Scientist: The surface this nanobody covers on the succinate dehydrogenase/fumarate reductase iron-sulfur subunit runs from a set of strands, across several loops, to a helical patch.

The target sequence is: MMSLKGKKQNFLITRGEGDDSVMQDYEIELDEGMVVLDCVHRIQHEQEPDLAVRWNCKAGKCGSCSAEINGRPRLMCMTRMSDVVEEVSEGEPIDVRPMKTFPHVKDLVTDVSWNYEVAQRIKPINGPSEMDWEFNQMEADRVQHFRECIECFLCVNTCHVLRDHELFDDFAGPRNLVRLAQYEMHPLDVEDRIPEIKKEFGVEYCNITRCCTEVCPAGIQITDDAIIQLKERVVDRYYDPLQRIWRTITRQKVRY

The starting nanobody is: EVQLVESGGGLVQPGGSLTLSCAASGFTVSTYDLAWYRQAPGKKRELVAGINRPGRTNYMDSVKGRFTISRDNAKNSVYLQMNSLRAEDTAVYYCAADDHFGYDRKIYWGQGTLVTVSS

Computed backbone of the complex, before any changes:
């Protein structure tokens, strides 16, 4: 494809705090193979030493460099400049902004602590004291890929329930619903989580828009593999009269 | 549809003044961050002046004290008052509206109006 080496590219980057923030114009000369984070670092080092940006691994493994680039939630360290220059017309700048959904701290940095406060309320998995070696492999396989989550919170950032409706007290968000699904659907889990998933974590607030799935850098099918599965278990618990009668008689957890 | 239509460009002598206007339709200017950009031939588009939603303004260094951005919410319009014009101010000027606080965070651009500063 066409080389970008030597091309001068303008960026608009959020500077300041909260409602007083502005978009500031910057220009840099591109090198071969740059990602958006490389460009932000060059601006920081050469033009704006106090530009606040969070990063760590540069390899898409830590989730620290989450941002909104040309209006899309993505990792700055995994977003190639060759891709984003094609998203704008010649001469138009590329914009880089902090995640909208979380409290703004400064420039590109947000406070993502809400996600961890919700996570603390999720009871850990607690299996039987003696394990059966022949547990259902299909059930275990369904949850294994949830471990690929890097806690970038892009899924929470794009979720309409939180981003637009600000229901932080009522809805756990897609990332924590994946964690809940990982535990609830695990064959060794003995906790009865369905009442909390409905009442405390608000799974029913999700409108199944799939926007969270579209932004996940790990490719986790958040809506189909986690959220819908939890919604179905809530329906079975509260709206299937035969299972409710059986559970009352036997006090057994429903298995899927 | 969101539209921005610039007007007021033209030929002016050095030291002169010009007022650019930008009429917005399809959205309310009070809910967007607004700006004027300019692009000279062979150069990249650069931010000239901005006014954010609360009304705070910012300017590029070379135009401070000479240019004034303002908005009129009743007319749904944005203005750039340009005084003490210089030859280096010659460019196509673009009005921009930025949905920075909205869901989609998209920047809308006008088609531009040409300002030529020449003797």
């Amino acid at each position: 494809m066409m080389s970008l080496k030597g091309k001068k590219q303008n960026f608009l980057i959020t500077r300041g705090e909260g409602d007083d923030s502005v978009m500031q114009d910057y220009e840099i000369e591109l090198d071969e193979g740059m990602v958006v984070l490389d460009c932000v670092h060059r601006i920081q080092h050469e033009q704006e030493p106090d530009l606040a940006v969070r990063w760590n691994c540069k390899a898409g493994k830590c989730g620290s460099c989450s941002a909104e680039i040309n209006g899309r939630p993505r990792l700055m360290c995994m977003t190639r400049m060759s891709d984003v220059v094609e998203e704008v017309s010649e001469g138009e700048p590329i914009d880089v902004r902090p995640m909208k959904t979380f409290p703004h701290v400064k420039d590109l940095v947000t406070d993502v602590s809400w996600n961890y406060e919700v996570a603390q309320r999720i009871k850990p998995i607690n299996g039987p004291s003696e394990m059966d070696w022949e547990f259902n492999q299909m059930e275990a396989d369904r949850v294994q890929h949830f471990r690929e989550c890097i806690e970038c919170f892009l899924c929470v950032n794009t979720c309409h329930v939180l981003r637009d409706h600000e229901l932080f007290d009522d809805f756990a968000g897609p990332r924590n619903l994946v964690r809940l699904a990982q535990y609830e659907m695990h064959p060794l889990d003995v906790e009865d989580r369905i009442p909390e998933i409905k009442k405390e974590f608000g799974v029913e607030y999700c409108n199944i828009t799939r926007c969270c799935t579209e932004v996940c850098p790990a490719g986790i099918q958040i809506t189909d593999d986690a959220i819908i599965q939890l919604k179905e278990r809530v329906v079975d618990r509260y709206y299937d009269p035969l299972q409710r009668i059986w559970r009352t008689i036997t006090r057994q957890k429903v298995r899927y | 549809e969101v539209q921005l239509v610039e007007s007021g460009g033209g030929l002016v002598q050095p030291g002169g003044s010009l007022t650019l206007s930008c009429a917005a339709s399809g959205f309310t200017v009070s809910t967007y961050d607004l700006a004027w950009y300019r692009q000279a031939p062979g150069k990249k588009r650069e931010l000239v002046a901005g006014i954010n939603r609360p009304g705070r303004t910012n300017y590029m260094d070379s135009v401070k004290g000479r240019f004034t951005i303002s908005r009129d919410n009743a007319k749904n319009s944005v203005y750039l008052q340009m005084n003490s014009l210089r030859a280096e101010d010659t460019a196509v000027y673009y009005c921009a509206a930025d949905d920075h606080f909205g869901y989609d965070r998209k920047i809308y651009w006008g088609q531009g109006t040409l300002v030529t500063v020449s003797s």

Numbering is sequential along each chain, with no antibody scheme. How do the two meet?

Colleague: Every structure and outcome here is computed, and none is measured. Binder framework residues lie against target N10, L12 and P93, while CDR2 meets the target's acidic loop at D19 and D20. CDR3 reaches across target E68, R97 and K100 to the helical patch around H160. Each trial is ranked against the template, meaning the best design so far.

Scientist: What does R105K do in CDR3?

Colleague: It gives a large predicted loss. Binder R105 forms a salt bridge with target E68, hydrogen-bonds to the backbone of P98 and rests against R97 and K100, despite the positive charge nearby. With lysine, the binder cannot be placed reliably. Charge alone seems insufficient, and arginine's broad, flat hydrogen-bonding group may be what fits.

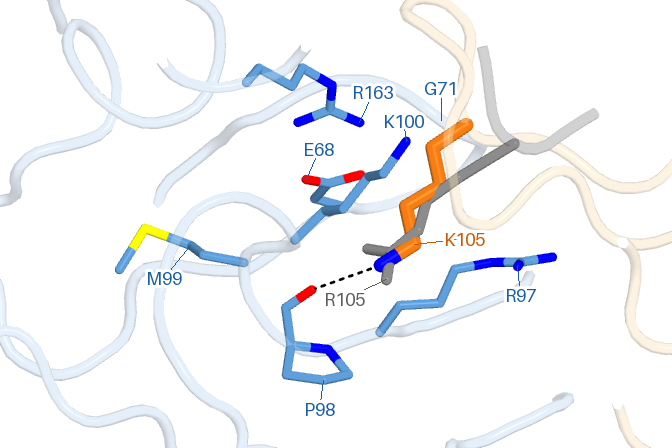
R105K is shown with the old side chain gray, the new one orange and target residues blue, including E68, R97, P98 and K100. Dashes in these pictures mark polar contacts in a single prediction; some don't hold up in repeat predictions, and the text doesn't count them.

Scientist: And its neighbour, with D104Y?

Colleague: That is a predicted gain, and it becomes the template. Aspartate and tyrosine each only graze target G71. Elsewhere, binder R105 adds a backbone hydrogen bond to target R97, while binder R53 loses its salt bridge to target D19. The benefit may come indirectly, through how the loop sits.

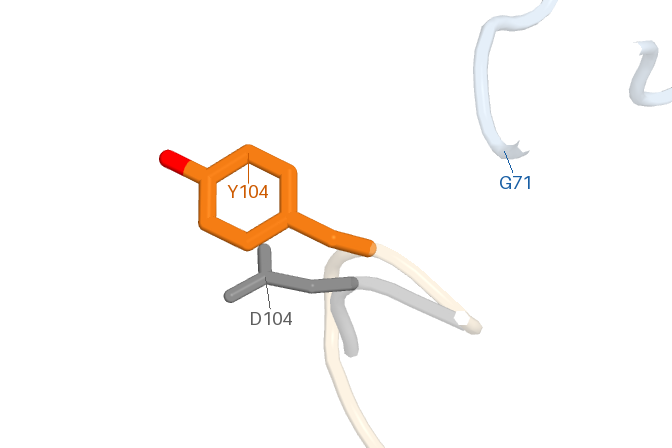
D104Y is shown beside target G71.

Scientist: What about Y103H/R105G, both in CDR3?

Colleague: The pair brings a large predicted loss. In the template, binder Y103 hydrogen-bonds to target T158, lies against H160 and R163, and makes a backbone hydrogen bond with R163. Histidine shortens its reach, glycine removes the side chain that pairs with target E68, and no dependable binding arrangement remains. This trial cannot divide the blame.

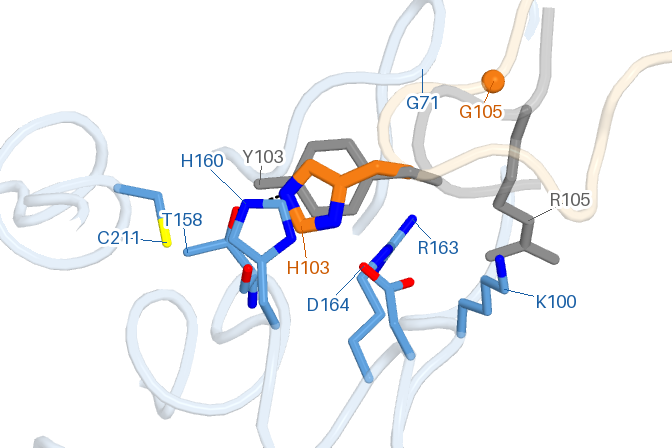
Y103H/R105G is shown with target residues including K100, T158, H160 and R163.

Scientist: How does N58W in CDR2 fare?

Colleague: A predicted gain, so W58 joins Y104 in the template. Asparagine already touches target V22, on a strand, and tryptophan keeps that partner. Its large ring plausibly covers the nonpolar valine better than a small polar amide does.

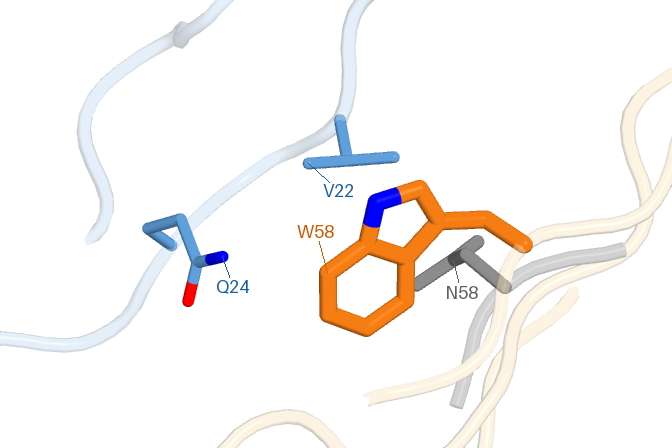
N58W is shown beside target V22 and Q24.

Scientist: What happens with R56Y/Y103T, spanning CDR2 and CDR3?

Colleague: The predicted loss is large. Binder R56 forms a salt bridge with target D19 in this template, which a neutral tyrosine cannot do. Threonine at 103 lacks the ring that lies against target H160 and R163. The variant has no convincing placement, and either change could be responsible.

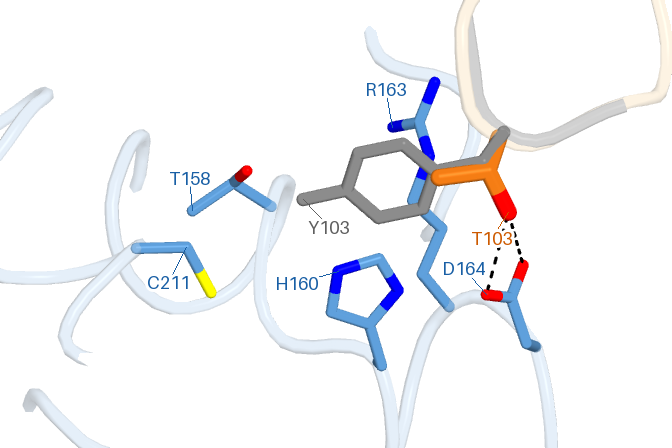
Y103T is shown with target T158, H160, R163, D164 and C211.

Scientist: And I107R, further along CDR3?

Colleague: It also produces a large predicted loss. Binder I107 sits against target D95. Arginine might look like a partner for that acid, but the modelled complex becomes too uncertain to assign contacts. Perhaps a long, charged side chain fits poorly on strands that also carry target L12 and R97.

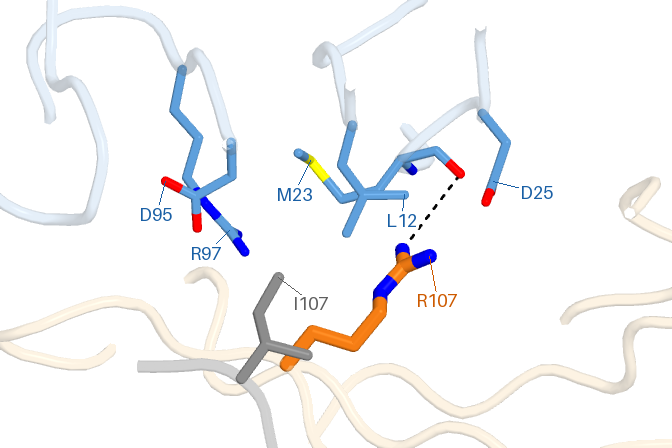
I107R is shown among target L12, M23, D25, D95 and R97.

Scientist: What comes of R56K/D98W?

Colleague: Together they cause a large predicted loss. The template has salt bridges from binder R56 to target D19 and from binder D98, in CDR3, to target R97. Lysine retains its position's charge, whereas tryptophan replaces an acid with bulk. That makes D98W the likelier culprit chemically, but neither change is isolated, and the variant has no trustworthy pose to inspect.

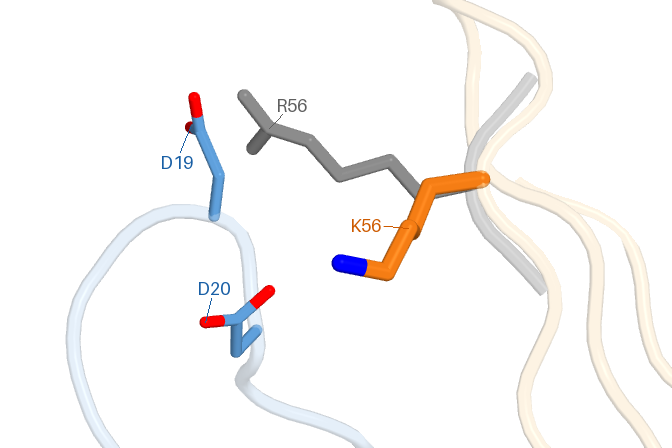
R56K is shown near target D19 and D20, with the variant laid onto the earlier design's pose.

Scientist: How about I107V?

Colleague: The prediction is essentially unchanged, and the template keeps isoleucine. Valine rests against target L12, where isoleucine meets target D95. This suggests that either compact, nonpolar side chain suits the position.

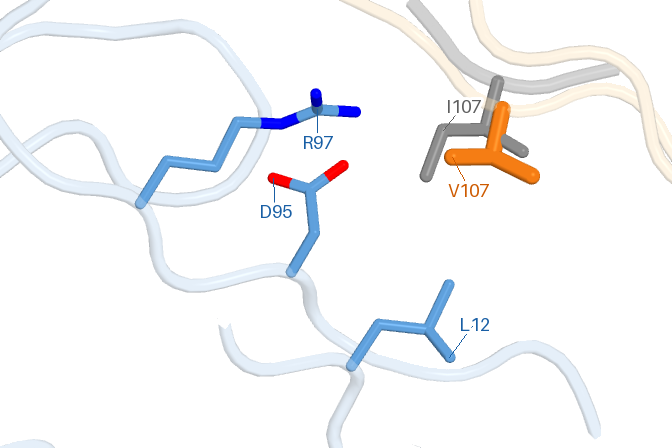
I107V is shown with target L12, D95 and R97.

Scientist: What does G102Q do to CDR3?

Colleague: A large predicted loss follows. Glycine only brushes target K100, and glutamine finds no lasting partner. Next door, binder Y103 loses its hydrogen bond to the backbone of target T158, along with its backbone hydrogen bond and packing with target R163. New contacts from binder H100, Y103 and Y104 to target K100, C211 and R72, respectively, do not compensate. Glycine probably permits a backbone shape that seats Y103.

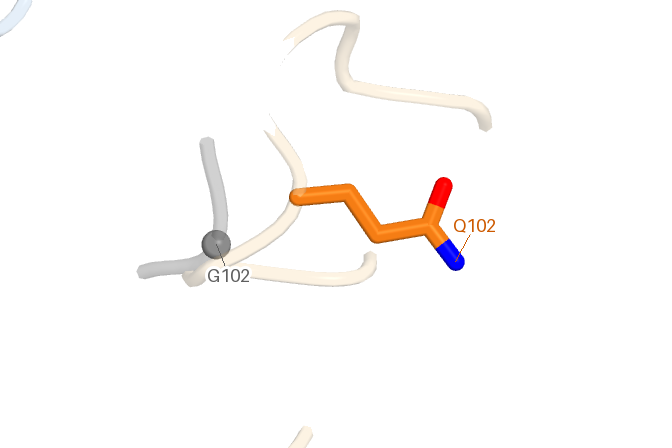
G102Q is shown with no target residue near enough to draw.

Scientist: And Y103W/I107Y in the same loop?

Colleague: That combination is a large predicted loss. Tryptophan at 103 gives up tyrosine's contacts with target T158, H160 and R163, and merely skims G71. Binder Y107 meets target L12 and M23, and binder Y104 reaches target R72, but binder R105 loses its hydrogen bond to the target P98 backbone. Leaving the helical patch is a plausible cause, though the changes are not separated.

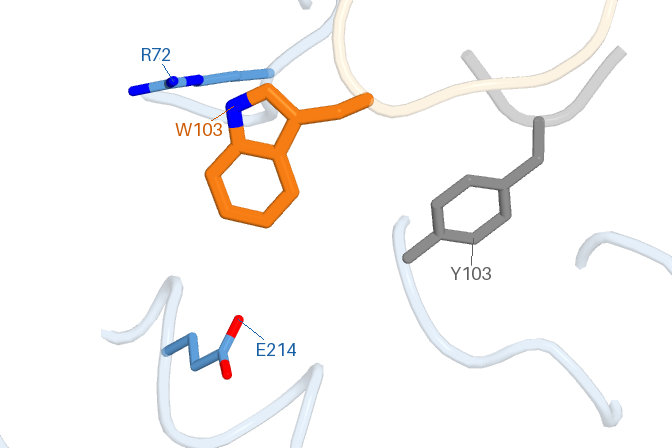
Y103W is shown near target R72 and E214, with the old binder laid onto the new pose.

Scientist: What about V29I/F101E, in CDR1 and CDR3?

Colleague: This trial yields a predicted gain, and both changes enter the template. Binder position 29 has no stable target contact with either side chain, and position 101 only brushes target K100 before and after. Glutamate near lysine could be electrostatically helpful, but the contacts do not explain the gain, and neither change can take the credit alone.

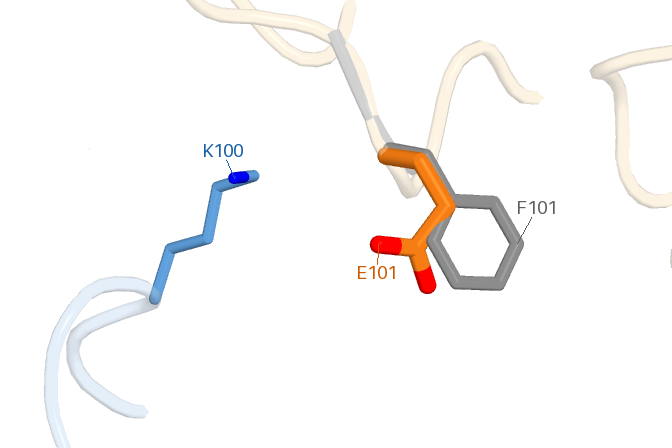
F101E is shown beside target K100.

Scientist: How does Y104P turn out?

Colleague: It ends in a large predicted loss. The faint contact with target G71 disappears and the binder shifts. Binder Y103 loses its packing against target H160 and its backbone-mediated hydrogen bonds with T158 and R163. Proline restricts the backbone and lacks an amide hydrogen, so it may pull its neighbour out of place.

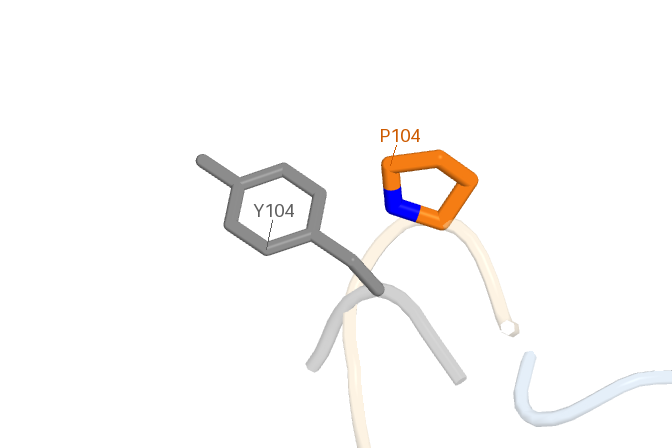
Y104P is shown with the old binder laid onto the new pose and no target residue near enough to draw.

Scientist: What is the effect of Y104G/R105Y?

Colleague: Again, the predicted loss is large. Binder G104 still grazes target G71. Binder Y105 hydrogen-bonds to target E68 and R97 and lies against G71 and R97, but lacks arginine's salt bridge and its bond to the P98 backbone. Although binder H100 gains a backbone hydrogen bond to target K100, binder Y103 loses its hydrogen bonds to target T158 and R163. Either change might unsettle the loop.

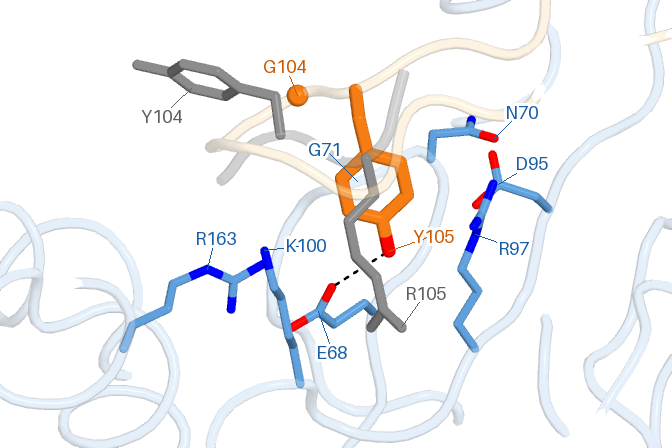
Y104G/R105Y is shown with target residues including E68, G71, R97 and K100.

Scientist: And H100E in CDR3?

Colleague: It comes out about level in the predictions, so histidine stays. Either side chain makes only glancing contact with target R97 and K100. An acid near basic residues apparently does not guarantee a benefit.

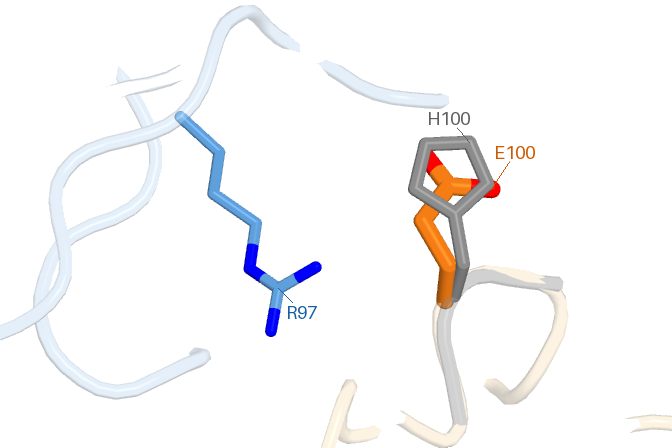
H100E is shown beside target R97.

Scientist: Which design ranks highest overall?

Colleague: The one carrying V29I/N58W/F101E/D104Y, a large predicted gain over the start, with a confidently modelled interface.

Its sequence is: EVQLVESGGGLVQPGGSLTLSCAASGFTISTYDLAWYRQAPGKKRELVAGINRPGRTWYMDSVKGRFTISRDNAKNSVYLQMNSLRAEDTAVYYCAADDHEGYYRKIYWGQGTLVTVSS

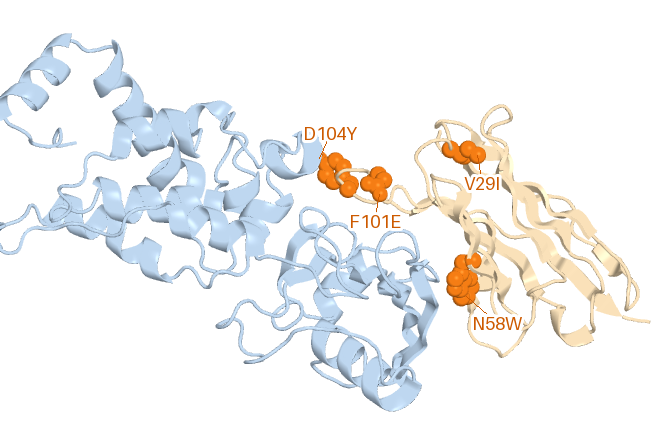
The whole final complex is shown with the target pale blue, the binder pale orange and the V29I/N58W/F101E/D104Y side chains as orange spheres.

Scientist: So what does this target want from a binder?

Colleague: The predictions favor a CDR3 with tyrosine at 103 against target T158, H160 and R163, and arginine at 105 linking target E68 to the P98 backbone. The case for arginine includes a single change, while that for tyrosine rests on paired changes and on effects from its neighbours. Around them, the favored binder has glycine at 102, tyrosine at 104, and isoleucine or valine at 107.

On the strands, the predictions favor tryptophan at binder 58 over target V22 and Q24, alongside framework packing from binder Y37, L47 and W109. The best design also pairs binder D98 with target R97 and binder R56 with target D20. Binder I29 and E101 are supported only as a pair, and position 100 accepts histidine or glutamate.

The changes to avoid, by these predictions, are lysine at 105, arginine at 107, glutamine at 102, proline at 104, and the combinations that replace binder Y103, R105 or the charged R56 and D98. Even a residue that hardly meets the target deserves care when it sits beside one that carries the interface.